# Side-chain replacements in a nanobody designed against tRNA-specific adenosine deaminase

The target is tRNA-specific adenosine deaminase from Eubacteriales.

Target sequence: MTRDEEFMSAALELAQKAKEAGEVPVGAVVVYDNRIIASAYNRREGDRCAIAHAELLAIEQACAYRGGWRLFGCKLYVTLEPCVMCAGAAINARLDRVVFGAPDLRFGALGSLTDINSLGLNHKLKVTGGVLEEECRALLQEFFRERR

Starting nanobody, numbered sequentially along the chain: QVQLQESGGGTVQPGGSLKLSCSAAPELLLSRYVIGWFRQAPGQEREFVAGIEEDDGPTYYADSVKGRFTISRDNAMNAVYLQMNSVKAEDTAVYYCAAGFVAPYIRDSDFYIYWGQGTQVTVSS

Predicted structure:
Amino acid sequence: MTRDEEFMSAALELAQKAKEAGEVPVGAVVVYDNRIIASAYNRREGDRCAIAHAELLAIEQACAYRGGWRLFGCKLYVTLEPCVMCAGAAINARLDRVVFGAPDLRFGALGSLTDINSLGLNHKLKVTGGVLEEECRALLQEFFRERR
Amino acid sequence: QVQLQESGGGTVQPGGSLKLSCSAAPELLLSRYVIGWFRQAPGQEREFVAGIEEDDGPTYYADSVKGRFTISRDNAMNAVYLQMNSVKAEDTAVYYCAAGFVAPYIRDSDFYIYWGQGTQVTVSS
């Protein structure tokens, strides 16, 4: 397994925990210097909080660890392509890179629905998609199939 | 669904020794995780006892157990151990093994995602 696949595999384990908790199965980790410094999974239903997405929770943890809001040198791994809210948070936090598993054709803001990097903001993210894509997609499909 | 299994609990006299083991199914390679031992006495909050980072990484201990307890791992056996020496009455608790990803928060139970069912340790004469 590549290093990207190892970190996405950790994010996928967190997505499984979200599924077990009745949440849309999205998991995220923040990595600095090849170490995971934050981990979270989707908690919107459990926390009754519209913004409790895996990405935001992981970014918040990473900021607390760093003692500041700037995450220079950090990479976000997330099982589903970030929406506009989370992609904007990644830019605001100055993340170097976002790696995602499955594209989100309806709400993804890093190449699917839109690309937040094209807005001329004061920071650009390096983006890699498709890491463990089939595994990430399968978990999402399983979750929504069970809830028809 | 329980992913980790503790064993080795039991009754021990004050000053004695006990070795706890934490094992997992083969698909859960413990060497890839931050591993923590936590304990909970009746009516008390769960507290950190000892932790070890991935692979052969650093170890950490609660002040109350430093010098008496040793955490170690055997990656070939897919196991993590807690050697409890010079035990005291206040060591009586249910001991839990836990696994997570976030080494900077090794002492914080909120950062662990897999937990065992616990093993009882009772220190009595």

All structures, and the direction of every change in binding, are computed predictions that no measurement has confirmed.

(1) The first mutant carries Ala103Gln in CDR3 of the binder and is predicted to impair binding relative to the starting design. Ala103 only grazes target Arg35 and Ile36, and with glutamine the nanobody cannot be placed reliably on the target. A longer, polar side chain may be hard to accommodate so close to this target strand. Alanine is retained.

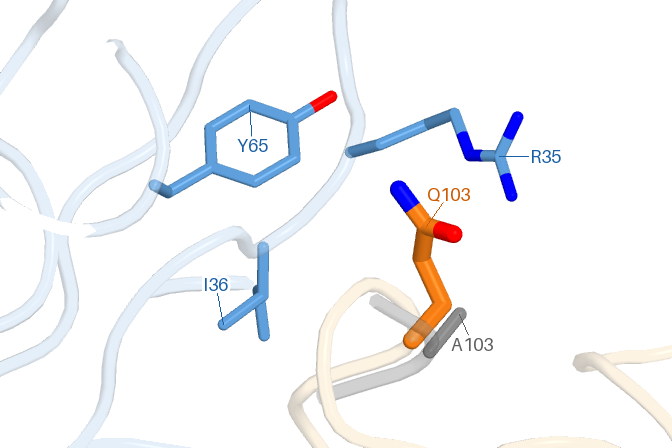
Ala103Gln is shown with the old side chain in gray, the new one in orange, and target Arg35, Ile36 and Tyr65 in blue. Throughout, dashed lines are the polar contacts of just the one model drawn; the text counts only contacts that most of the models share.

(2) Pro104Met and Ile113Asp, both in CDR3, are together expected to hurt. In the starting design, Pro104 rests against target Tyr65, while Ile113 lies against target Lys17 and hydrogen-bonds to it through its own backbone. The mutant has no dependable binding geometry. Aspartate could in principle pair with the lysine, but the loss of nonpolar surface or of proline's rigidity may matter more. Neither replacement is kept.

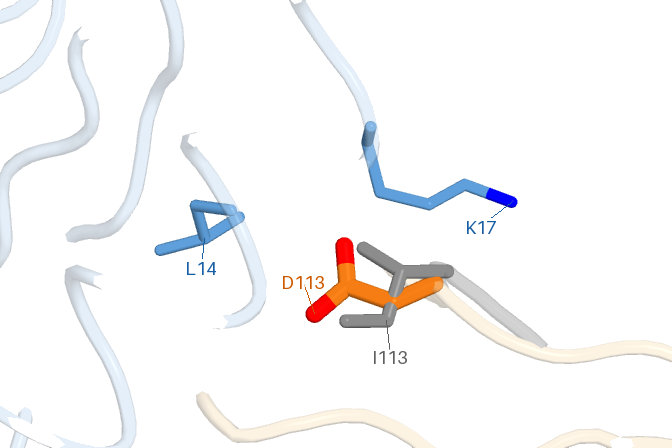
Ile113Asp is laid onto the earlier design's pose, beside target Leu14 and Lys17.

(3) Pro104His alone is predicted to improve binding. Histidine keeps the contact with target Tyr65, and its flat aromatic ring may suit that neighbor better than proline does. Elsewhere, binder Glu54 gains a salt bridge with target Arg35 and binder Val102 loses contact with target Ser39, so the benefit may not be purely local. This mutant becomes the best design so far.

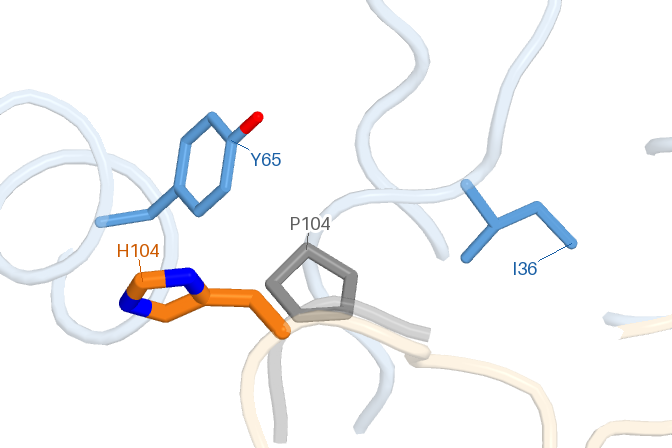
Pro104His is shown with target Ile36 and Tyr65.

(4) Glu54Ser, in CDR2, is computed to be roughly neutral against the best design so far. The glutamate's salt bridge with target Arg35 disappears, and serine finds no lasting partner. That bridge therefore seems dispensable, perhaps because binder Glu53 already pairs with the same arginine. The replacement is not adopted.

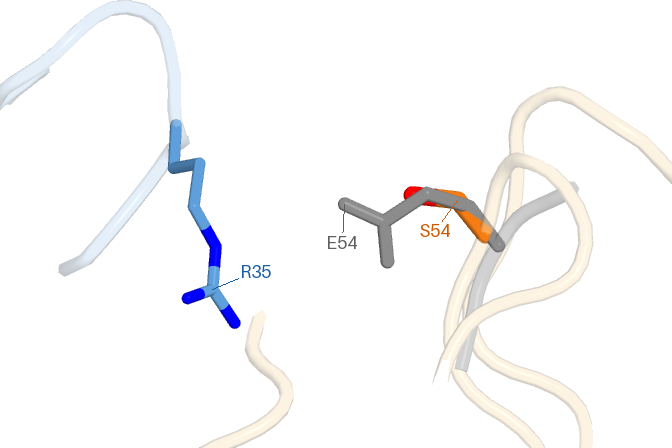
Glu54Ser is shown with target Arg35.

(5) The combination of Glu53Asp and Phe101Tyr is computed to be strongly unfavorable. Before the change, Glu53 forms a salt bridge with target Arg35, and Phe101 in CDR3 sits between the target's helical Ala10, Glu13 and Leu14 and its strand residues Ile36 and Ser39. No trustworthy complex emerges afterward. The added hydroxyl may be poorly tolerated in this largely nonpolar site, although its effect cannot be separated from that of the shorter acid. The mutant is discarded.

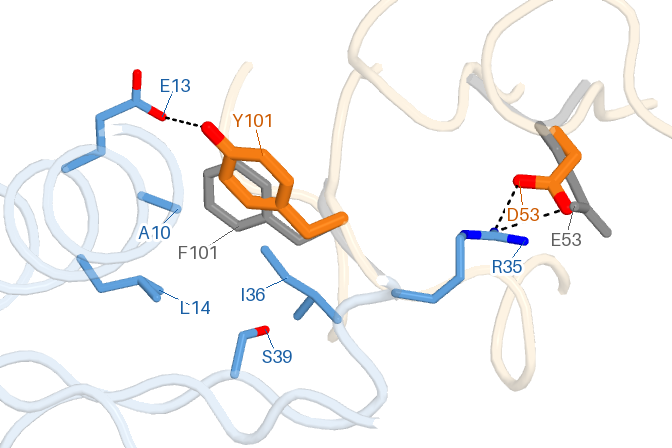
Phe101Tyr and Glu53Asp are shown with target Ala10, Glu13, Leu14, Arg35, Ile36 and Ser39.

(6) Arg32Asn with Phe101Ser is predicted to impair binding severely. Arg32, in CDR1, only brushes target Glu6, whereas Phe101 spans the target's helix and strand. The mutant's placement is too uncertain to assign new contacts. Exchanging a large hydrophobic ring for a small polar group is the likelier cause, though neither replacement is tested alone. Both original residues stay.

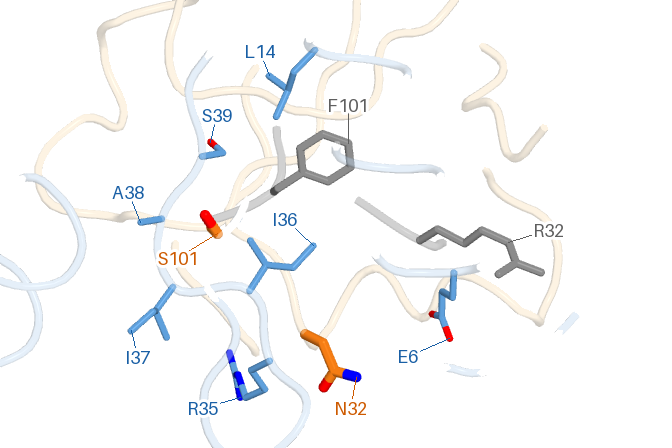
Phe101Ser and Arg32Asn are shown with target Glu6, Leu14 and the strand from Arg35 to Ser39.

(7) Ile113Thr and Tyr114Asp, late in CDR3, are expected to hurt greatly. In the best design so far, Ile113 touches target Leu14 and keeps its backbone hydrogen bond to target Lys17, while Tyr114 lies against target Glu13 and hydrogen-bonds to it. The mutant cannot be positioned with confidence. Aspartate would bring a negative charge toward that glutamate, and threonine would offer the leucine less nonpolar surface, so either could contribute. The pair is set aside.

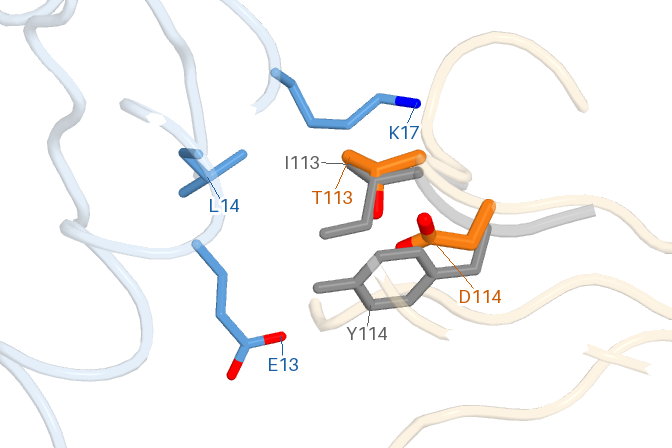
Ile113Thr and Tyr114Asp are laid onto the earlier design's pose, with target Glu13, Leu14 and Lys17.

(8) Pairing Glu53Asp with the reversion His104Pro is predicted to impair binding by a large margin. Glu53 pairs with target Arg35 and His104 meets target Tyr65 beforehand, but no reliable arrangement is found for the mutant. Undoing the favorable replacement of mutant 3 probably accounts for part of the loss, and the shorter acid may add to it in this setting. The best design so far is unchanged.

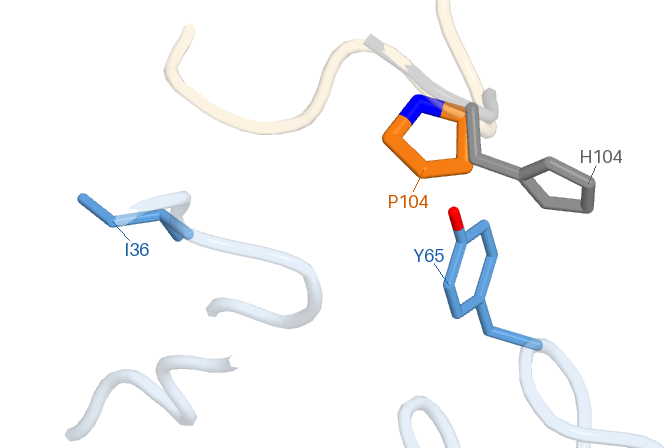
His104Pro is shown with target Ile36 and Tyr65.

(9) Pairing Glu53Asp with Tyr105Gly is predicted to improve binding by a large margin. Asp53 preserves the salt bridge with target Arg35. Tyr105 only skims target Ile37, Gln61, Ala64 and Tyr65, and glycine makes no persistent contact, but neighboring His104 now lies against target Ile37 and hydrogen-bonds to its backbone. Removing a bulky, loosely engaged ring may let CDR3 settle closer to the strand. The appearance of Glu53Asp in two unfavorable mutants also points toward the glycine, without isolating it. Both replacements are carried forward.

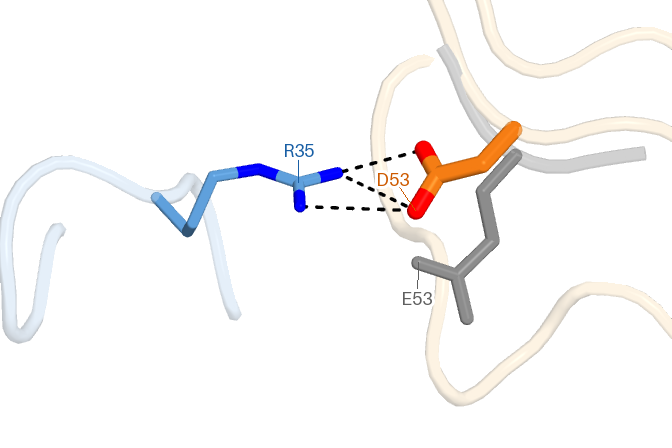
Glu53Asp is shown with target Arg35.

(10) Glu54Tyr with His104Pro is computed to be strongly unfavorable against the updated design. Tyr54 leans on target Arg35 but cannot form the glutamate's salt bridge. Pro104 still touches target Ile37 and Tyr65, yet it has no donor for the hydrogen bond to the Ile37 backbone, a plausible source of the loss. Binder Val102 also regains target Ser39, while binder Ile113 loses target Leu14. Neither replacement is kept.

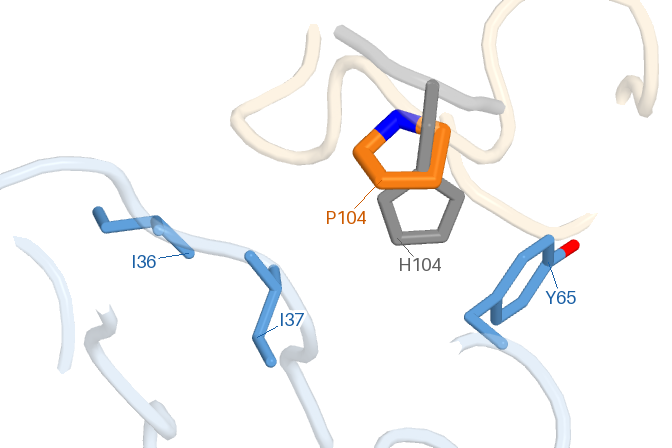
His104Pro is shown with target Ile36, Ile37 and Tyr65.

(11) A mutant bearing Glu54Gln and His104Pro is expected to hurt binding substantially. Gln54 gives up the salt bridge with target Arg35, and proline again keeps the packing but forfeits the hydrogen bond to target Ile37. Binder Arg32 gains a salt bridge with target Glu13, while binder Phe101 loses target Leu14. Because removing the Glu54 bridge is about neutral in mutant 4, the proline shared with mutants 8 and 10 is the more probable cause. The mutant is rejected.

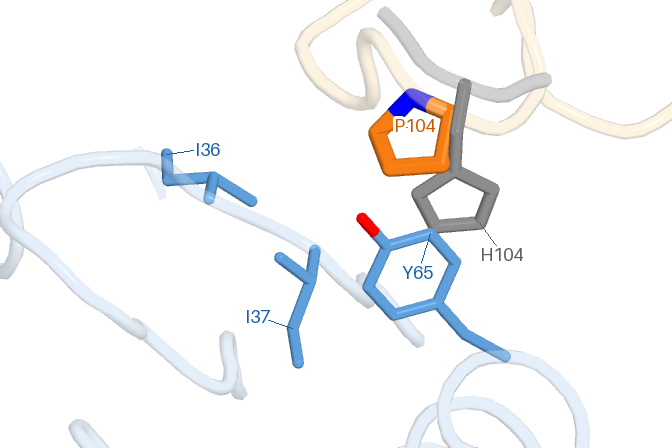
His104Pro appears beside target Ile36, Ile37 and Tyr65.

(12) Tyr33Phe in CDR1, together with His104Arg, is predicted to impair binding greatly. Tyr33 lies against target Glu13 and hydrogen-bonds to it, while His104 engages target Ile37 and Tyr65. The mutant's binding mode is unresolved. Phenylalanine lacks tyrosine's hydroxyl, and a long, flexible arginine may not reproduce histidine's compact fit even though it can donate hydrogen bonds. Either could be responsible, and both are dropped.

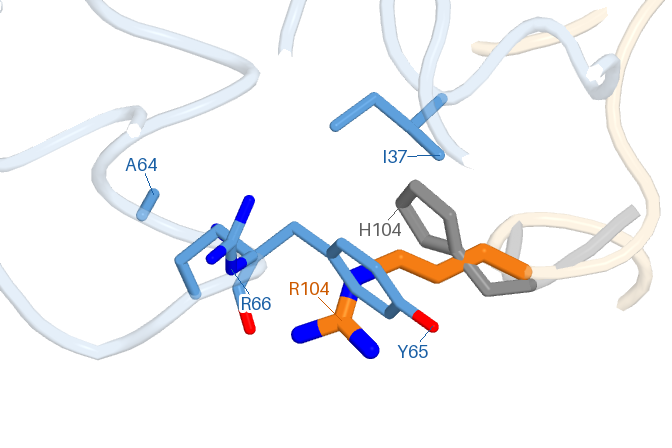
His104Arg is laid onto the earlier design's pose, with target Ile37, Ala64, Tyr65 and Arg66.

(13) Tyr33His together with Glu54Ser is expected to help. His33 keeps the hydrogen bond to target Glu13 without tyrosine's packing, Ser54 retains only a glancing contact with target Arg35, and binder Tyr114 gains contact with target Lys17. The smaller ring at position 33 may preserve the polar interaction while letting its neighbors adjust. Glu54Ser alone is about neutral in mutant 4, which suggests that histidine contributes, although that comparison uses an earlier background. This mutant becomes the best design so far.

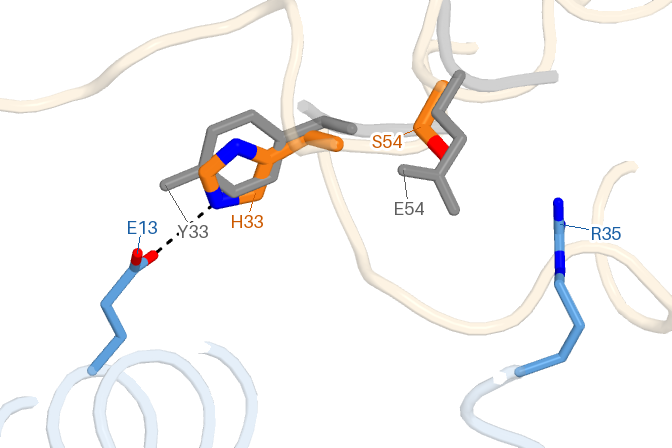
Tyr33His and Glu54Ser are shown with target Glu13 and Arg35.

(14) Leu29Arg in CDR1 and Asp56Arg in CDR2 are predicted to leave binding essentially unchanged. Neither position engages the target consistently before or after replacement, which probably explains why a sizable shift toward positive charge has so little effect. The replacements are not retained.

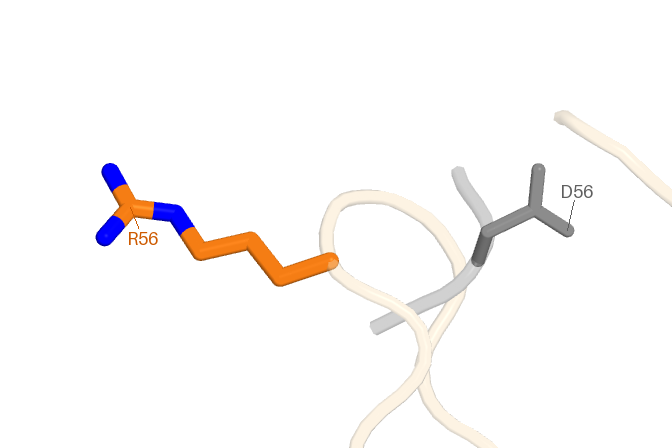
Asp56Arg is shown with the old binder laid onto the new pose and no target residue close enough to draw.

(15) Asp110Glu, in CDR3, is computed to make no appreciable difference. The replacement lengthens the side chain while conserving its charge, and neither acid forms a stable contact with the target. Aspartate stays.

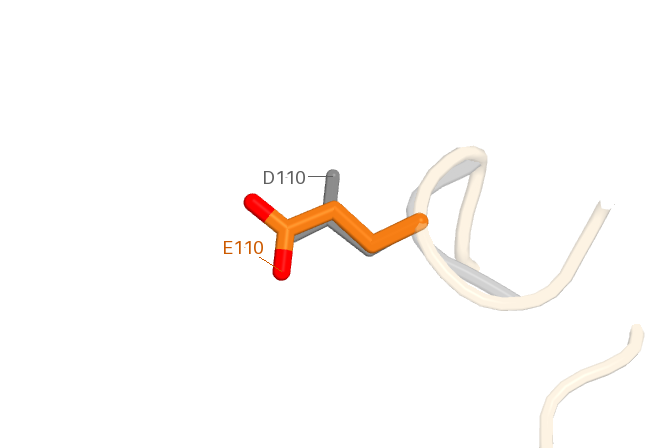
Asp110Glu is shown with no target residue near enough to include.

(16) Phe101Leu with Tyr114Asn is computed to be strongly unfavorable. Leu101 still meets target Ala10, Leu14 and Ile36, but exchanges target Glu13 for Ser39. Asn114 only grazes target Glu13 and Lys17, where tyrosine hydrogen-bonds to the former and rests on the latter, and the nanobody shifts on the target. Smaller side chains may be unable to fill the space held by the aromatic rings, though the loss cannot be assigned to one position. The mutant is not adopted.

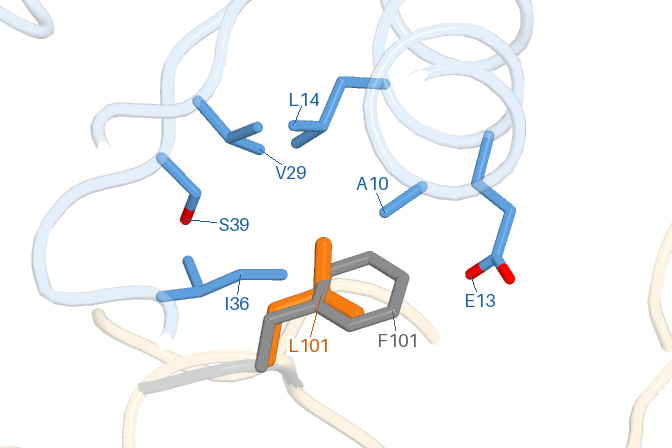
Phe101Leu is shown with target Ala10, Glu13, Leu14, Val29, Ile36 and Ser39.

The best design overall is mutant 13, which carries Tyr33His, Glu53Asp, Glu54Ser, Pro104His and Tyr105Gly. It is predicted to bind far better than the starting nanobody, and its interface is modelled with confidence.

Final sequence: QVQLQESGGGTVQPGGSLKLSCSAAPELLLSRHVIGWFRQAPGQEREFVAGIDSDDGPTYYADSVKGRFTISRDNAMNAVYLQMNSVKAEDTAVYYCAAGFVAHGIRDSDFYIYWGQGTQVTVSS

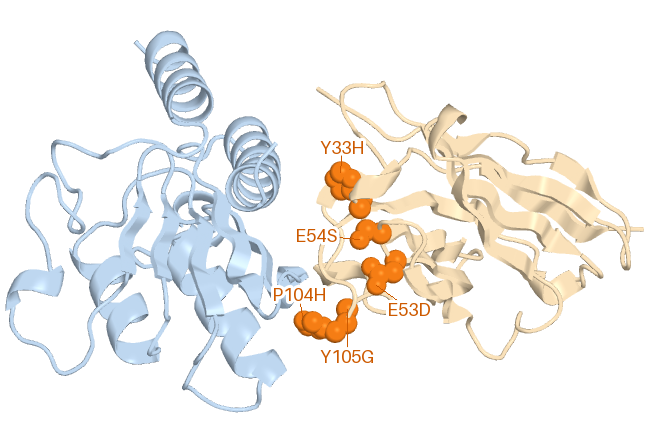
The whole final complex is shown with the target in pale blue, the binder in pale orange, and the side chains that differ from the start as orange spheres.

The predictions favor an interface carried mainly by CDR3. They support phenylalanine at binder position 101, between target Ala10, Glu13, Leu14 and Ile36, and histidine at 104, where a compact ring can meet target Tyr65 and hydrogen-bond to the backbone of target Ile37. Small residues flank that histidine, alanine at 103 and glycine at 105. Binder Ile113 supplies nonpolar surface to target Leu14, and Tyr114 offers a hydroxyl to target Glu13 and a ring to target Lys17. Binder Val102, against target Ile37 and Ala38, and Phe111, against target Gln61, complete the surface but are never varied. Outside CDR3, the favored design has a hydrogen-bond donor at position 33 for target Glu13 and an acid at 53 for target Arg35.

A second acid at binder position 54 appears unnecessary, and the replacements tried at 29, 56 and 110 have little predicted effect. The predictions disfavor glutamine at 103 and proline at 104. They also disfavor every mutant that alters Phe101, Ile113 or Tyr114, puts methionine or arginine at 104, or removes the donor at 33, although each of these cautions rests on paired replacements.